# Tuning a Minibinder Against an AB Hydrolase-1 Domain

## The target surface

The target is an AB hydrolase-1 domain-containing protein from leotiomyceta, a large group of fungi. The binder covers a mostly greasy patch of it. On one side lies a target helix with L49, I52 and I53 exposed and K55 adding a positive charge. In the middle runs a target strand, V99 to F102, whose backbone can pair with a strand from a partner. Beyond it sits a second helix, where G106, A109 and A113 leave little side chain in the way.

Target sequence: MATLQTVQTQFASVDGVNVAYRRFGKQNTFPLLYVNHLRGSIDVLDPLLFNIIAKIREVILYDSFGIGHSEGAVPDSTIAMASIATKLLAAVGVSKVDVIGFSMGGRVAQILAWDYPQLVHNPPLETA

The binder is a 68-residue minibinder. Its helix 1 lies along the first target helix, its strand 1 pairs with the target strand, and L67, near the end of helix 2, reaches L32 and R57 of the target.

Starting design: DDEEEEIEELVEALPKKIYEFFKNEGEVTIVVNRNGKTPVFDFDPDDEEDYSEEKIEETAEKIVKFLQ

Computed backbone of the complex, before any changes:
């Protein structure tokens, strides 16, 4: 099974900006999107934690605009950060995720769940 | 079973990660999607009870249940 350390970094174009991401883990559910804190990149994530999460969920990790290996400039709002996340998911062919975020990433996750309910949130049994 | 063992590993690892965010960031906002409604776990940086070991472990258990 691929790990955070072994999975290849991939790139997707989001509004003309190259965004670095990694996608790995158990594929029996829809993916988990992790939204990092503002200064966080994939390269500084704790591999022990994310490798454990990947054993039970497929995980999508990404460097937002202007962070890590992604191009562009850091957005000036959490609303813009959320919009970028939705476009990344669309670019990689993902239409439904669970989301978790820590610190600033938690704010972005709130906006995703509230403003993009078709993407992040599914009512219980809606997909059953 | 392999899945139960891996869940136990996550339950053991996640509280440390939450504590590290609390110590280093001074605030922790954790949002998870949940069936029916998106739960919000928001910690008040001025309320030290939100960052107690007991509360952090409760939060970690909720996140693990969500991830399953």
């Amino acid at each position: 099974m691929a790990t955070l350390q072994t999975v290849q970094t991939q790139f997707a174009s989001v509004d003309g900006v190259n965004v670095a991401y990694r996608r790995f883990g158990k594929q029996n559910t829809f993916p988990l999107l992790y939204v990092n804190h503002l200064r966080g990149s994939i390269d500084v994530l704790d591999p022990l934690l994310f490798n454990i999460i990947a054993k039970i969920r497929e995980v999508i990790l990404y460097d937002s605009f202007g962070i890590g290996h992604s191009e562009g400039a850091v957005p000036d709002s959490t609303i813009a950060m959320a919009s970028i996340a939705t476009k990344l998911l669309a670019a990689v062919g993902v239409s439904k995720v669970d989301v978790i975020g820590f610190s600033m990433g938690g704010r972005v996750a709130q906006i995703l769940a509230w403003d993009y309910p078709q993407l992040v949130h599914n009512p219980p049994l809606e997909t059953a | 079973d392999d899945e139960e063992e891996e869940i136990e590993e996550l339950v053991e690892a996640l509280p440390k990660k939450i504590y590290e965010f609390f110590k280093n960031e001074g605030e922790v906002t954790i949002v998870v999607n949940r069936n029916g409604k998106t739960p919000v776990f928001d910690f008040d940086p001025d309320d030290e009870e939100d960052y107690s070991e007991e509360k952090i472990e409760e939060t970690a258990e909720k996140i693990v249940k969500f991830l399953q």

Every structure here is modelled, and every effect on binding comes from a computed interface score, not from an experiment. Each variant is compared with the parent, the best design so far.

## Helix 1 and the start of strand 1

The first variant carries E6I, V28L and F66M. In the parent, E6 lies against K55 of the target, V28 makes only slight contact with F102, and F66 has no steady target contact. The combination is predicted to be beneficial, and it becomes the parent. I6 keeps K55 and adds I56, while L28 now rests firmly on F102; M66 still touches nothing. Extra greasy contact probably helps, though the three mutations can't be separated.

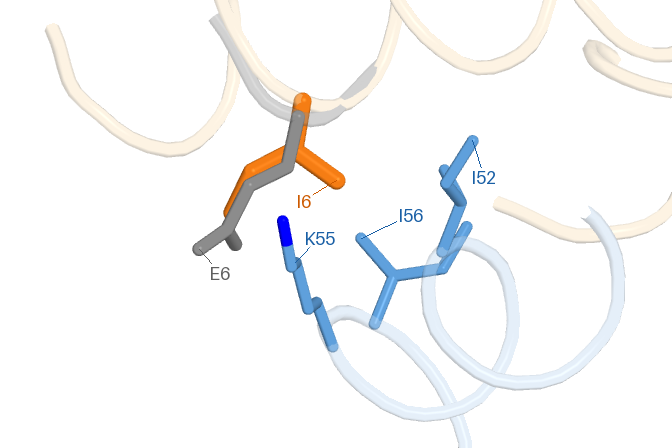
E6I beside target residues I52, K55 and I56, with the old side chain gray, the new one orange and the target blue. In every panel, a dashed line is a polar contact in that particular model; the text counts only contacts that most of the models share.

The next variant combines E3W, V31T and T38L. E3 grazes K26, T38 grazes Q110 and A113, and V31 sits against G106, A109 and Q110 while its backbone pairs with G101. The variant is predicted to bind far more weakly, so the parent stays. Yet W3 reaches I56, L38 settles on Q110 and A113, and T31 keeps its neighbors and adds a side-chain hydrogen bond to the backbone of G106. These contacts don't explain the drop; a polar group in V31's greasy site is one possible cost.

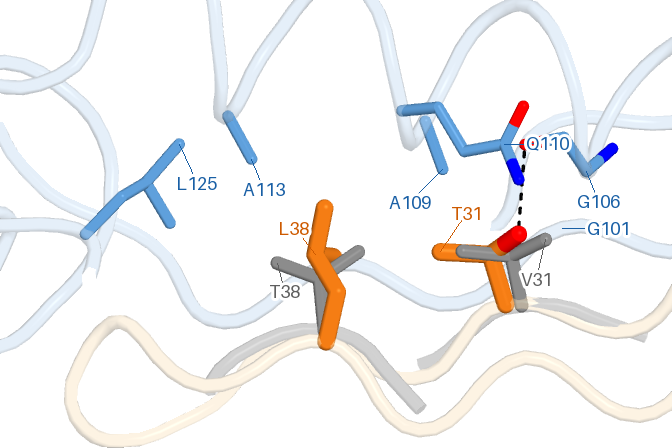
V31T and T38L near target residues G101, G106, A109, Q110, A113 and L125.

## The far end of strand 1

N33I is a single mutation. N33 pairs through its backbone with V99, touches V99 and A109, and uses its side chain to hydrogen bond to the backbone of A109. The variant is predicted to bind more tightly and becomes the parent. I33 keeps the backbone pairing, gives up the side-chain hydrogen bond, and gains A113 and V120. A greasy side chain likely suits these nonpolar neighbors better than an amide does.

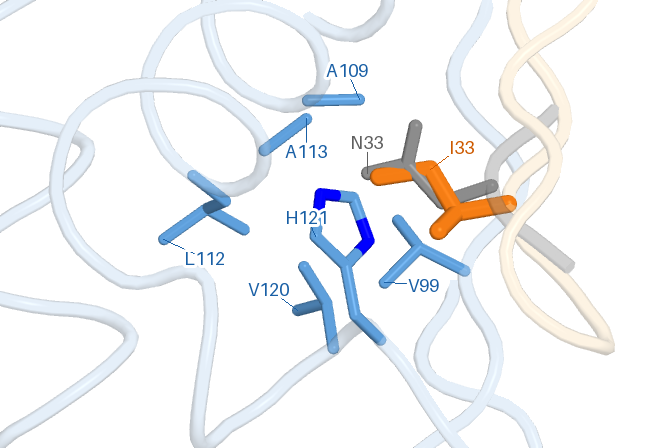
N33I among target residues V99, L112, A109, A113, V120 and H121.

## Across both helices and the strand

I6K, I30A and L67K come together in the next variant. I6 touches K55 and I56, I30 lies on I100 and F102, and L67 covers L32 while its backbone hydrogen bonds to R57. The result is predicted to be strongly deleterious, and the parent is kept. The model no longer settles on a trustworthy placement, so no new contacts can be read. Both lysines put positive charge near a basic target residue, K55 or R57, which may contribute.

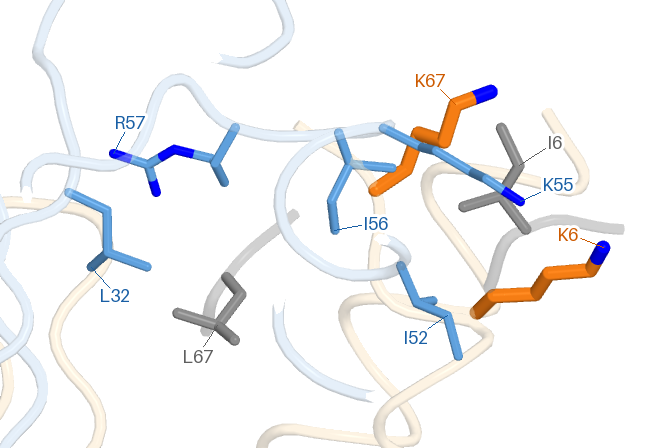
L67K and I6K, with the variant laid onto the earlier design's pose, near target residues L32, I52, K55, I56 and R57.

Another variant carries E9Y, L10Q, I33M and L67A. E9 rests on I52 and forms a salt bridge with K55; L10 covers I52 and I53; I33 and L67 hold the positions already described. This variant is predicted to bind far more weakly, and the parent remains. Again the docked arrangement is too uncertain to interpret. L10Q places a polar group where the target is greasy, and L67A shortens a greasy side chain, but neither can be singled out.

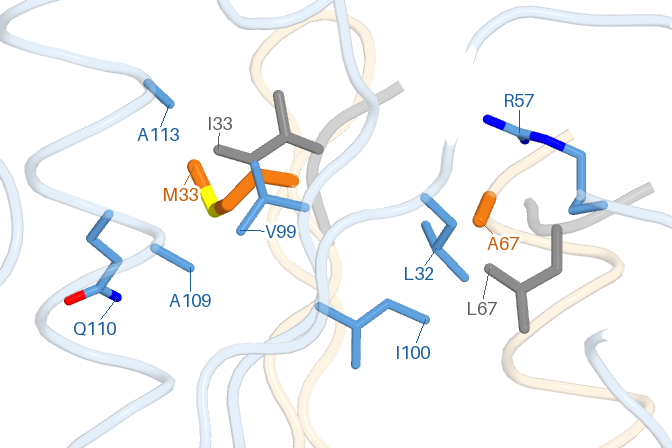
I33M and L67A around target residues L32, R57, V99, I100, A109, Q110 and A113.

Now take I7L, K17H and V31F. I7 touches I56, K17 lies on L49 and forms a salt bridge with D46, and V31 faces G106, A109 and Q110. The combination is predicted to be strongly deleterious; the parent doesn't change. L7 still meets I56, H17 swaps D46 for F102, and F31 adds A113 while retaining its backbone pairing. Meanwhile I33 loses A109 and binder residue R34 loses D98. The bulk of phenylalanine may crowd this site, but the mutations arrive together.

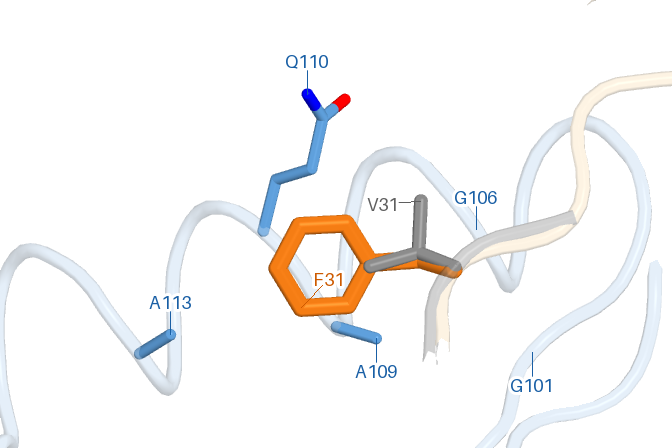
V31F facing target residues G101, G106, A109, Q110 and A113.

## The loop after strand 1

L14F, N35D and L67V form the next variant. L14 covers L49, N35 skims D98, N122 and two prolines, P123 and P124, and L67 holds L32 and R57. It is predicted to bind far more weakly, leaving the parent in place. F14 adds I100 to L49, and V67 retains both of L67's contacts. D35 still only skims the target, though its negative charge lies near D98, which may be unfavorable. The contacts alone don't account for so large a loss.

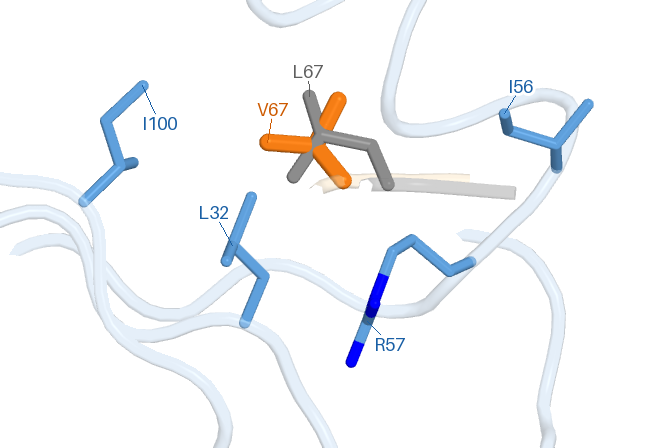
L67V beside target residues L32, I56, R57 and I100.

The following variant joins K17T, G36N, D42H and K65E. K17 has its salt bridge with D46 and its contact with L49; G36 grazes N122; D42 and K65 touch no target residue steadily. The set is predicted to be beneficial and becomes the parent. T17 drops the salt bridge but touches L49 and F102, while N36 hydrogen bonds to H121 and to the backbone of N122. That new polar side chain plausibly helps, though the gain belongs to the group.

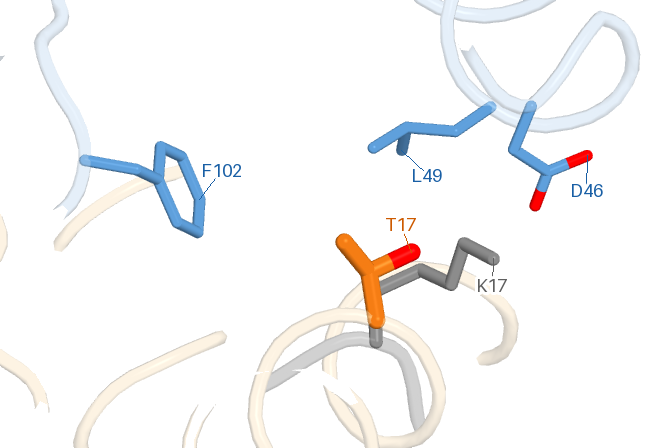
K17T near target residues D46, L49 and F102.

## The strand core and the helix 1 face

L10F, I30E, V31I and T38I alter both sides of the interface. L10 now covers I52, I53 and I56; I30 lies on I100 and F102; V31 occupies its site by G106; T38 grazes A113. The variant is predicted to bind far more weakly, and the parent holds. The whole pose shifts: I31 takes over I30's contacts, V32 takes over V31's pairing with G101, and E30's backbone pairs with S103. F10 remains on the greasy helix. A charged E30 probably fits poorly beside I100 and F102, which would favor such a slide.

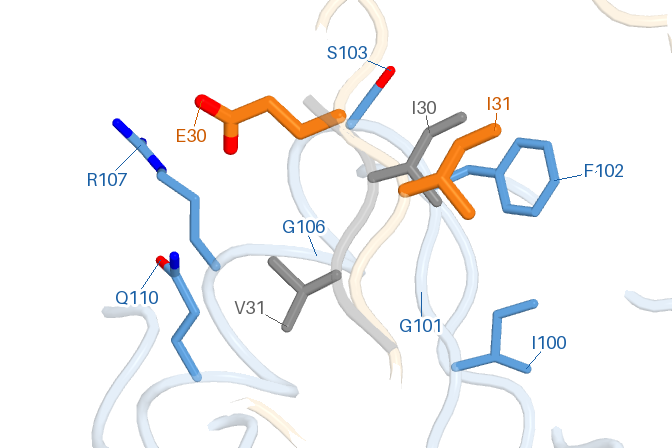
V31I and I30E near target residues I100, G101, F102, S103, G106, R107 and Q110.

E9Q is tested alone. E9 lies on I52 and forms a salt bridge with K55. The mutation is predicted to be neutral, so the parent is retained. Q9 stays on I52 and hydrogen bonds to K55 instead. Keeping a polar partner for the lysine seems to be enough here, with or without a full charge.

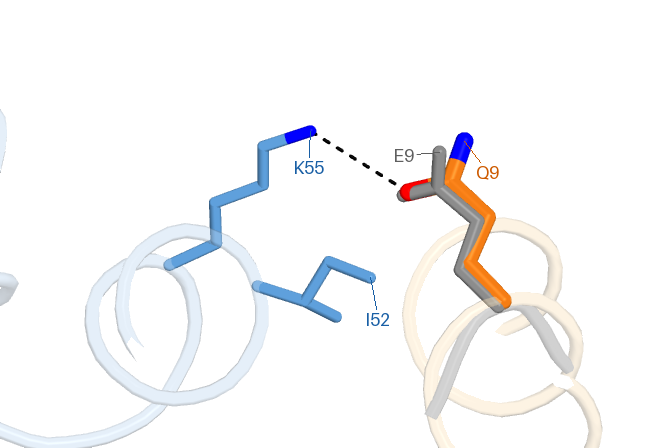
E9Q beside target residues I52 and K55.

L10A, L14I and I33V all trim or reshape greasy side chains. L10 covers I52, I53 and I56, L14 covers L49, and I33 lies among V99, A109, A113 and V120. Together they are predicted to be deleterious, and the parent stands. A10 merely grazes I52 and I56, whereas I14 and V33 keep their parents' contacts. The loss of greasy surface at position 10 is the clearest change, so it is a reasonable suspect.

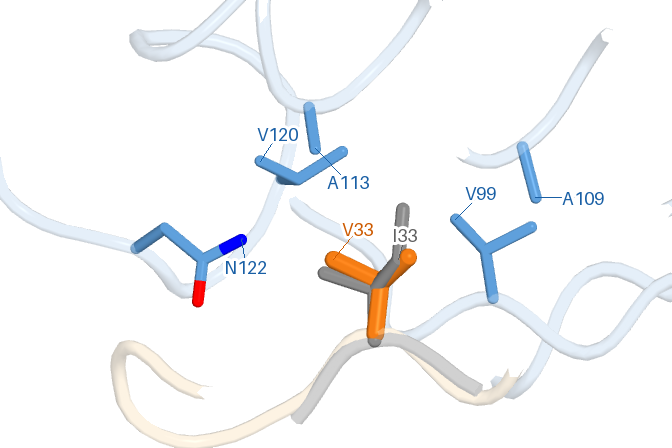
I33V among target residues V99, A109, A113, V120 and N122.

## L67 and its surroundings

E9L, F21Q, V32F and L67Q make up the next variant. E9 serves I52 and K55, F21 lies against H37 and F102, V32 touches I100, and L67 keeps its place by L32 and R57. The variant is predicted to be strongly deleterious; the parent is unchanged. L9 loses the salt bridge, Q21 hydrogen bonds to H37 and still touches F102, and F32 stays on I100. Q67 leaves L32 for I56 and R57, without the backbone hydrogen bond. Replacing greasy F21 and L67 with polar amides may hurt, but the shares are unknown.

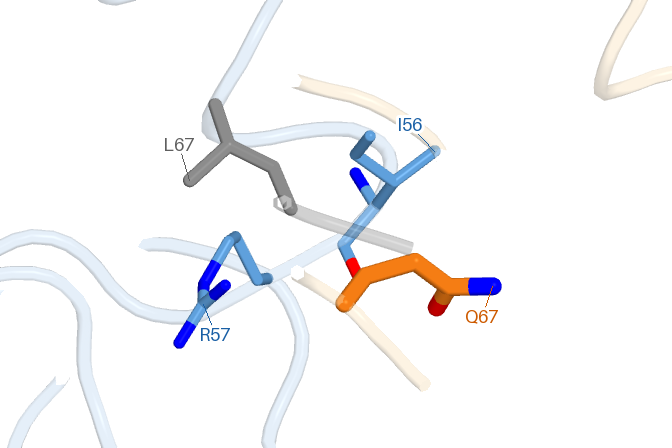
L67Q near target residues I56 and R57, with the old binder laid onto the new pose.

A13V, E25V and L67R follow. A13 grazes L49 and I52, E25 hydrogen bonds to S103, and L67 is as before. The variant is predicted to bind far more weakly, and the parent stays. V13 gains firm contact with L48, L49 and I52, while V25 trades S103 for H37. R67 forms a salt bridge with D98 and hydrogen bonds to N122 and the backbone of V120, but sits near the like charge of K96. L14 and T17 both lose L49. Those losses may outweigh the new polar contacts.

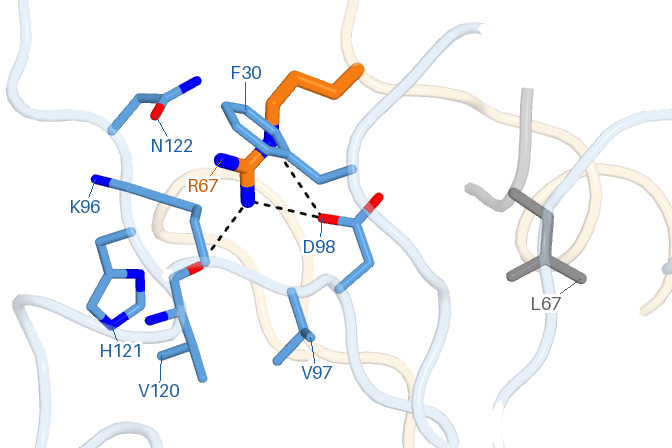
L67R near target residues F30, K96, V97, D98, V120, H121 and N122, with the old binder laid onto the new pose.

## Strand 2, strand 1 and the end of helix 1

F41V changes a strand 2 residue that has no steady contact with the target. Even so, it is predicted to be strongly deleterious, and the parent is kept. V41 touches nothing on the target either, so the contacts offer no explanation. The smaller side chain may weaken the binder's own packing.

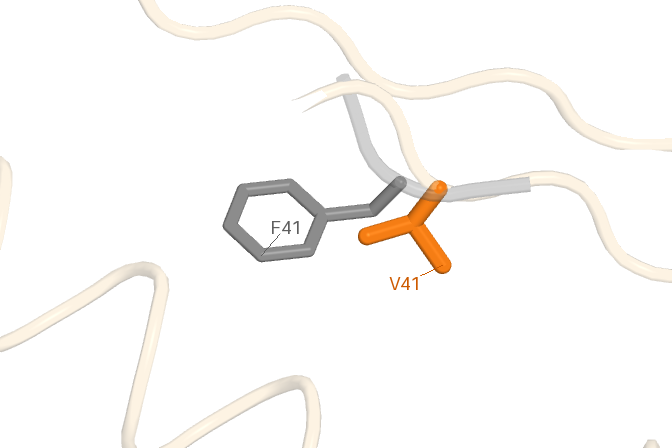
F41V on the binder, with no target residue close enough to be drawn.

I7S, E9F, L10V and I30H are made together. I7 touches I56, E9 pairs with K55 and lies on I52, L10 covers I52, I53 and I56, and I30 rests on I100 and F102. This variant is predicted to bind far more weakly, so the parent remains. No reliable placement emerges, and new contacts can't be assigned. Polar S7 and H30 replace greasy side chains at greasy sites, a likely contributor.

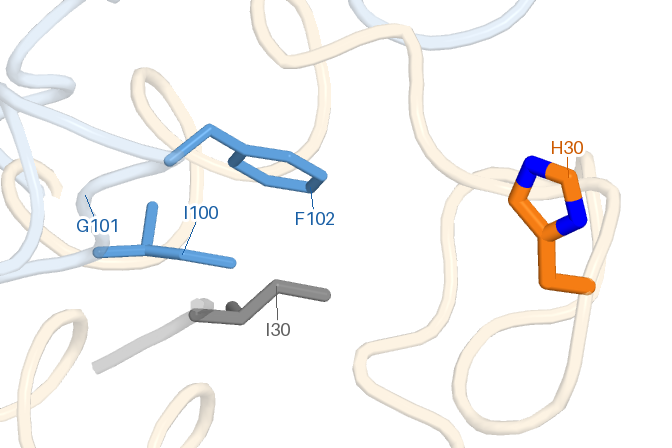
I30H, with the variant laid onto the earlier design's pose, near target residues I100, G101 and F102.

F21W swaps one aromatic residue for a larger one. F21 lies against H37 and F102. The mutation is predicted to be deleterious, and the parent is retained. W21 still touches F102 but loses H37, so the larger ring system probably fits this spot less well.

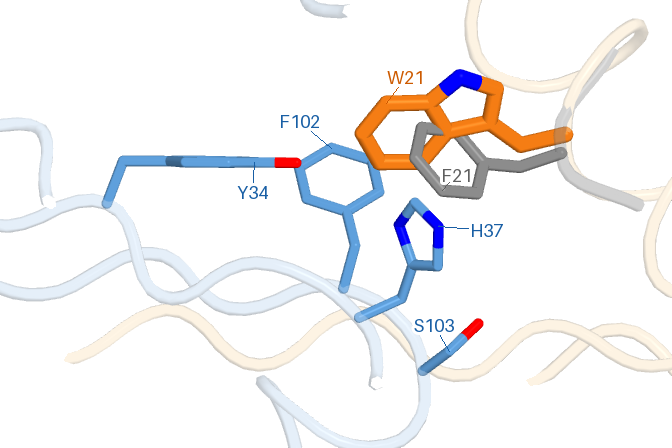
F21W near target residues Y34, H37, F102 and S103.

## What this target wants from a binder

The overall best design is the parent set by K17T, G36N, D42H and K65E, which also carries E6I, V28L, F66M and N33I. It is predicted to bind far more tightly than the starting design.

Final design: DDEEEIIEELVEALPKTIYEFFKNEGELTIVVIRNNKTPVFHFDPDDEEDYSEEKIEETAEKIVEMLQ

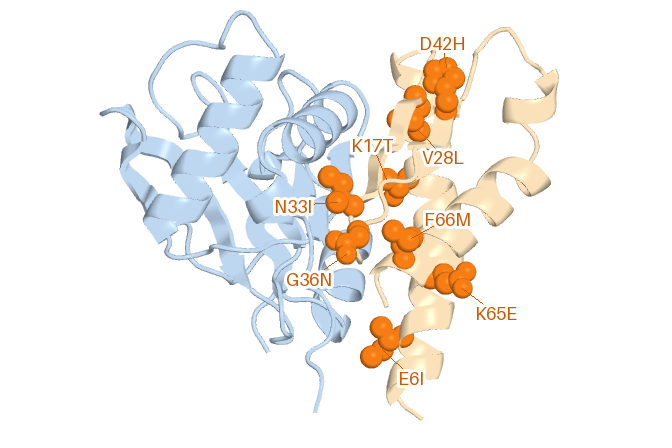
The whole final complex, target pale blue and binder pale orange, with the side chains that differ from the start as orange spheres.

The predictions favor a greasy helix 1 face, with I6, I7, L10 and L14 against L49, I52, I53 and I56. E9 should stay polar to partner K55; glutamine serves as well as glutamate. At position 21, phenylalanine is preferred to tryptophan.

Along strand 1, backbone pairing with V99, G101 and S103 goes with greasy side chains: L28 and I30 by F102, V31 by G106 and A109, and I33 by A113 and V120. The gain from N33I is the clearest, since it was tested alone. Threonine, phenylalanine and isoleucine at 31 appear only in losing combinations, so valine is a cautious choice. In the loop, N36 offers useful hydrogen bonds to H121 and N122, though its benefit was never isolated.

L67 is best left alone: lysine, alanine, valine, glutamine and arginine all sit in variants predicted to be far weaker, but always with other mutations. Avoid charge or polarity facing I100 and F102, and don't count contacts as proof of a gain. Finally, keep F41: a residue that never touches the target can still matter to the prediction.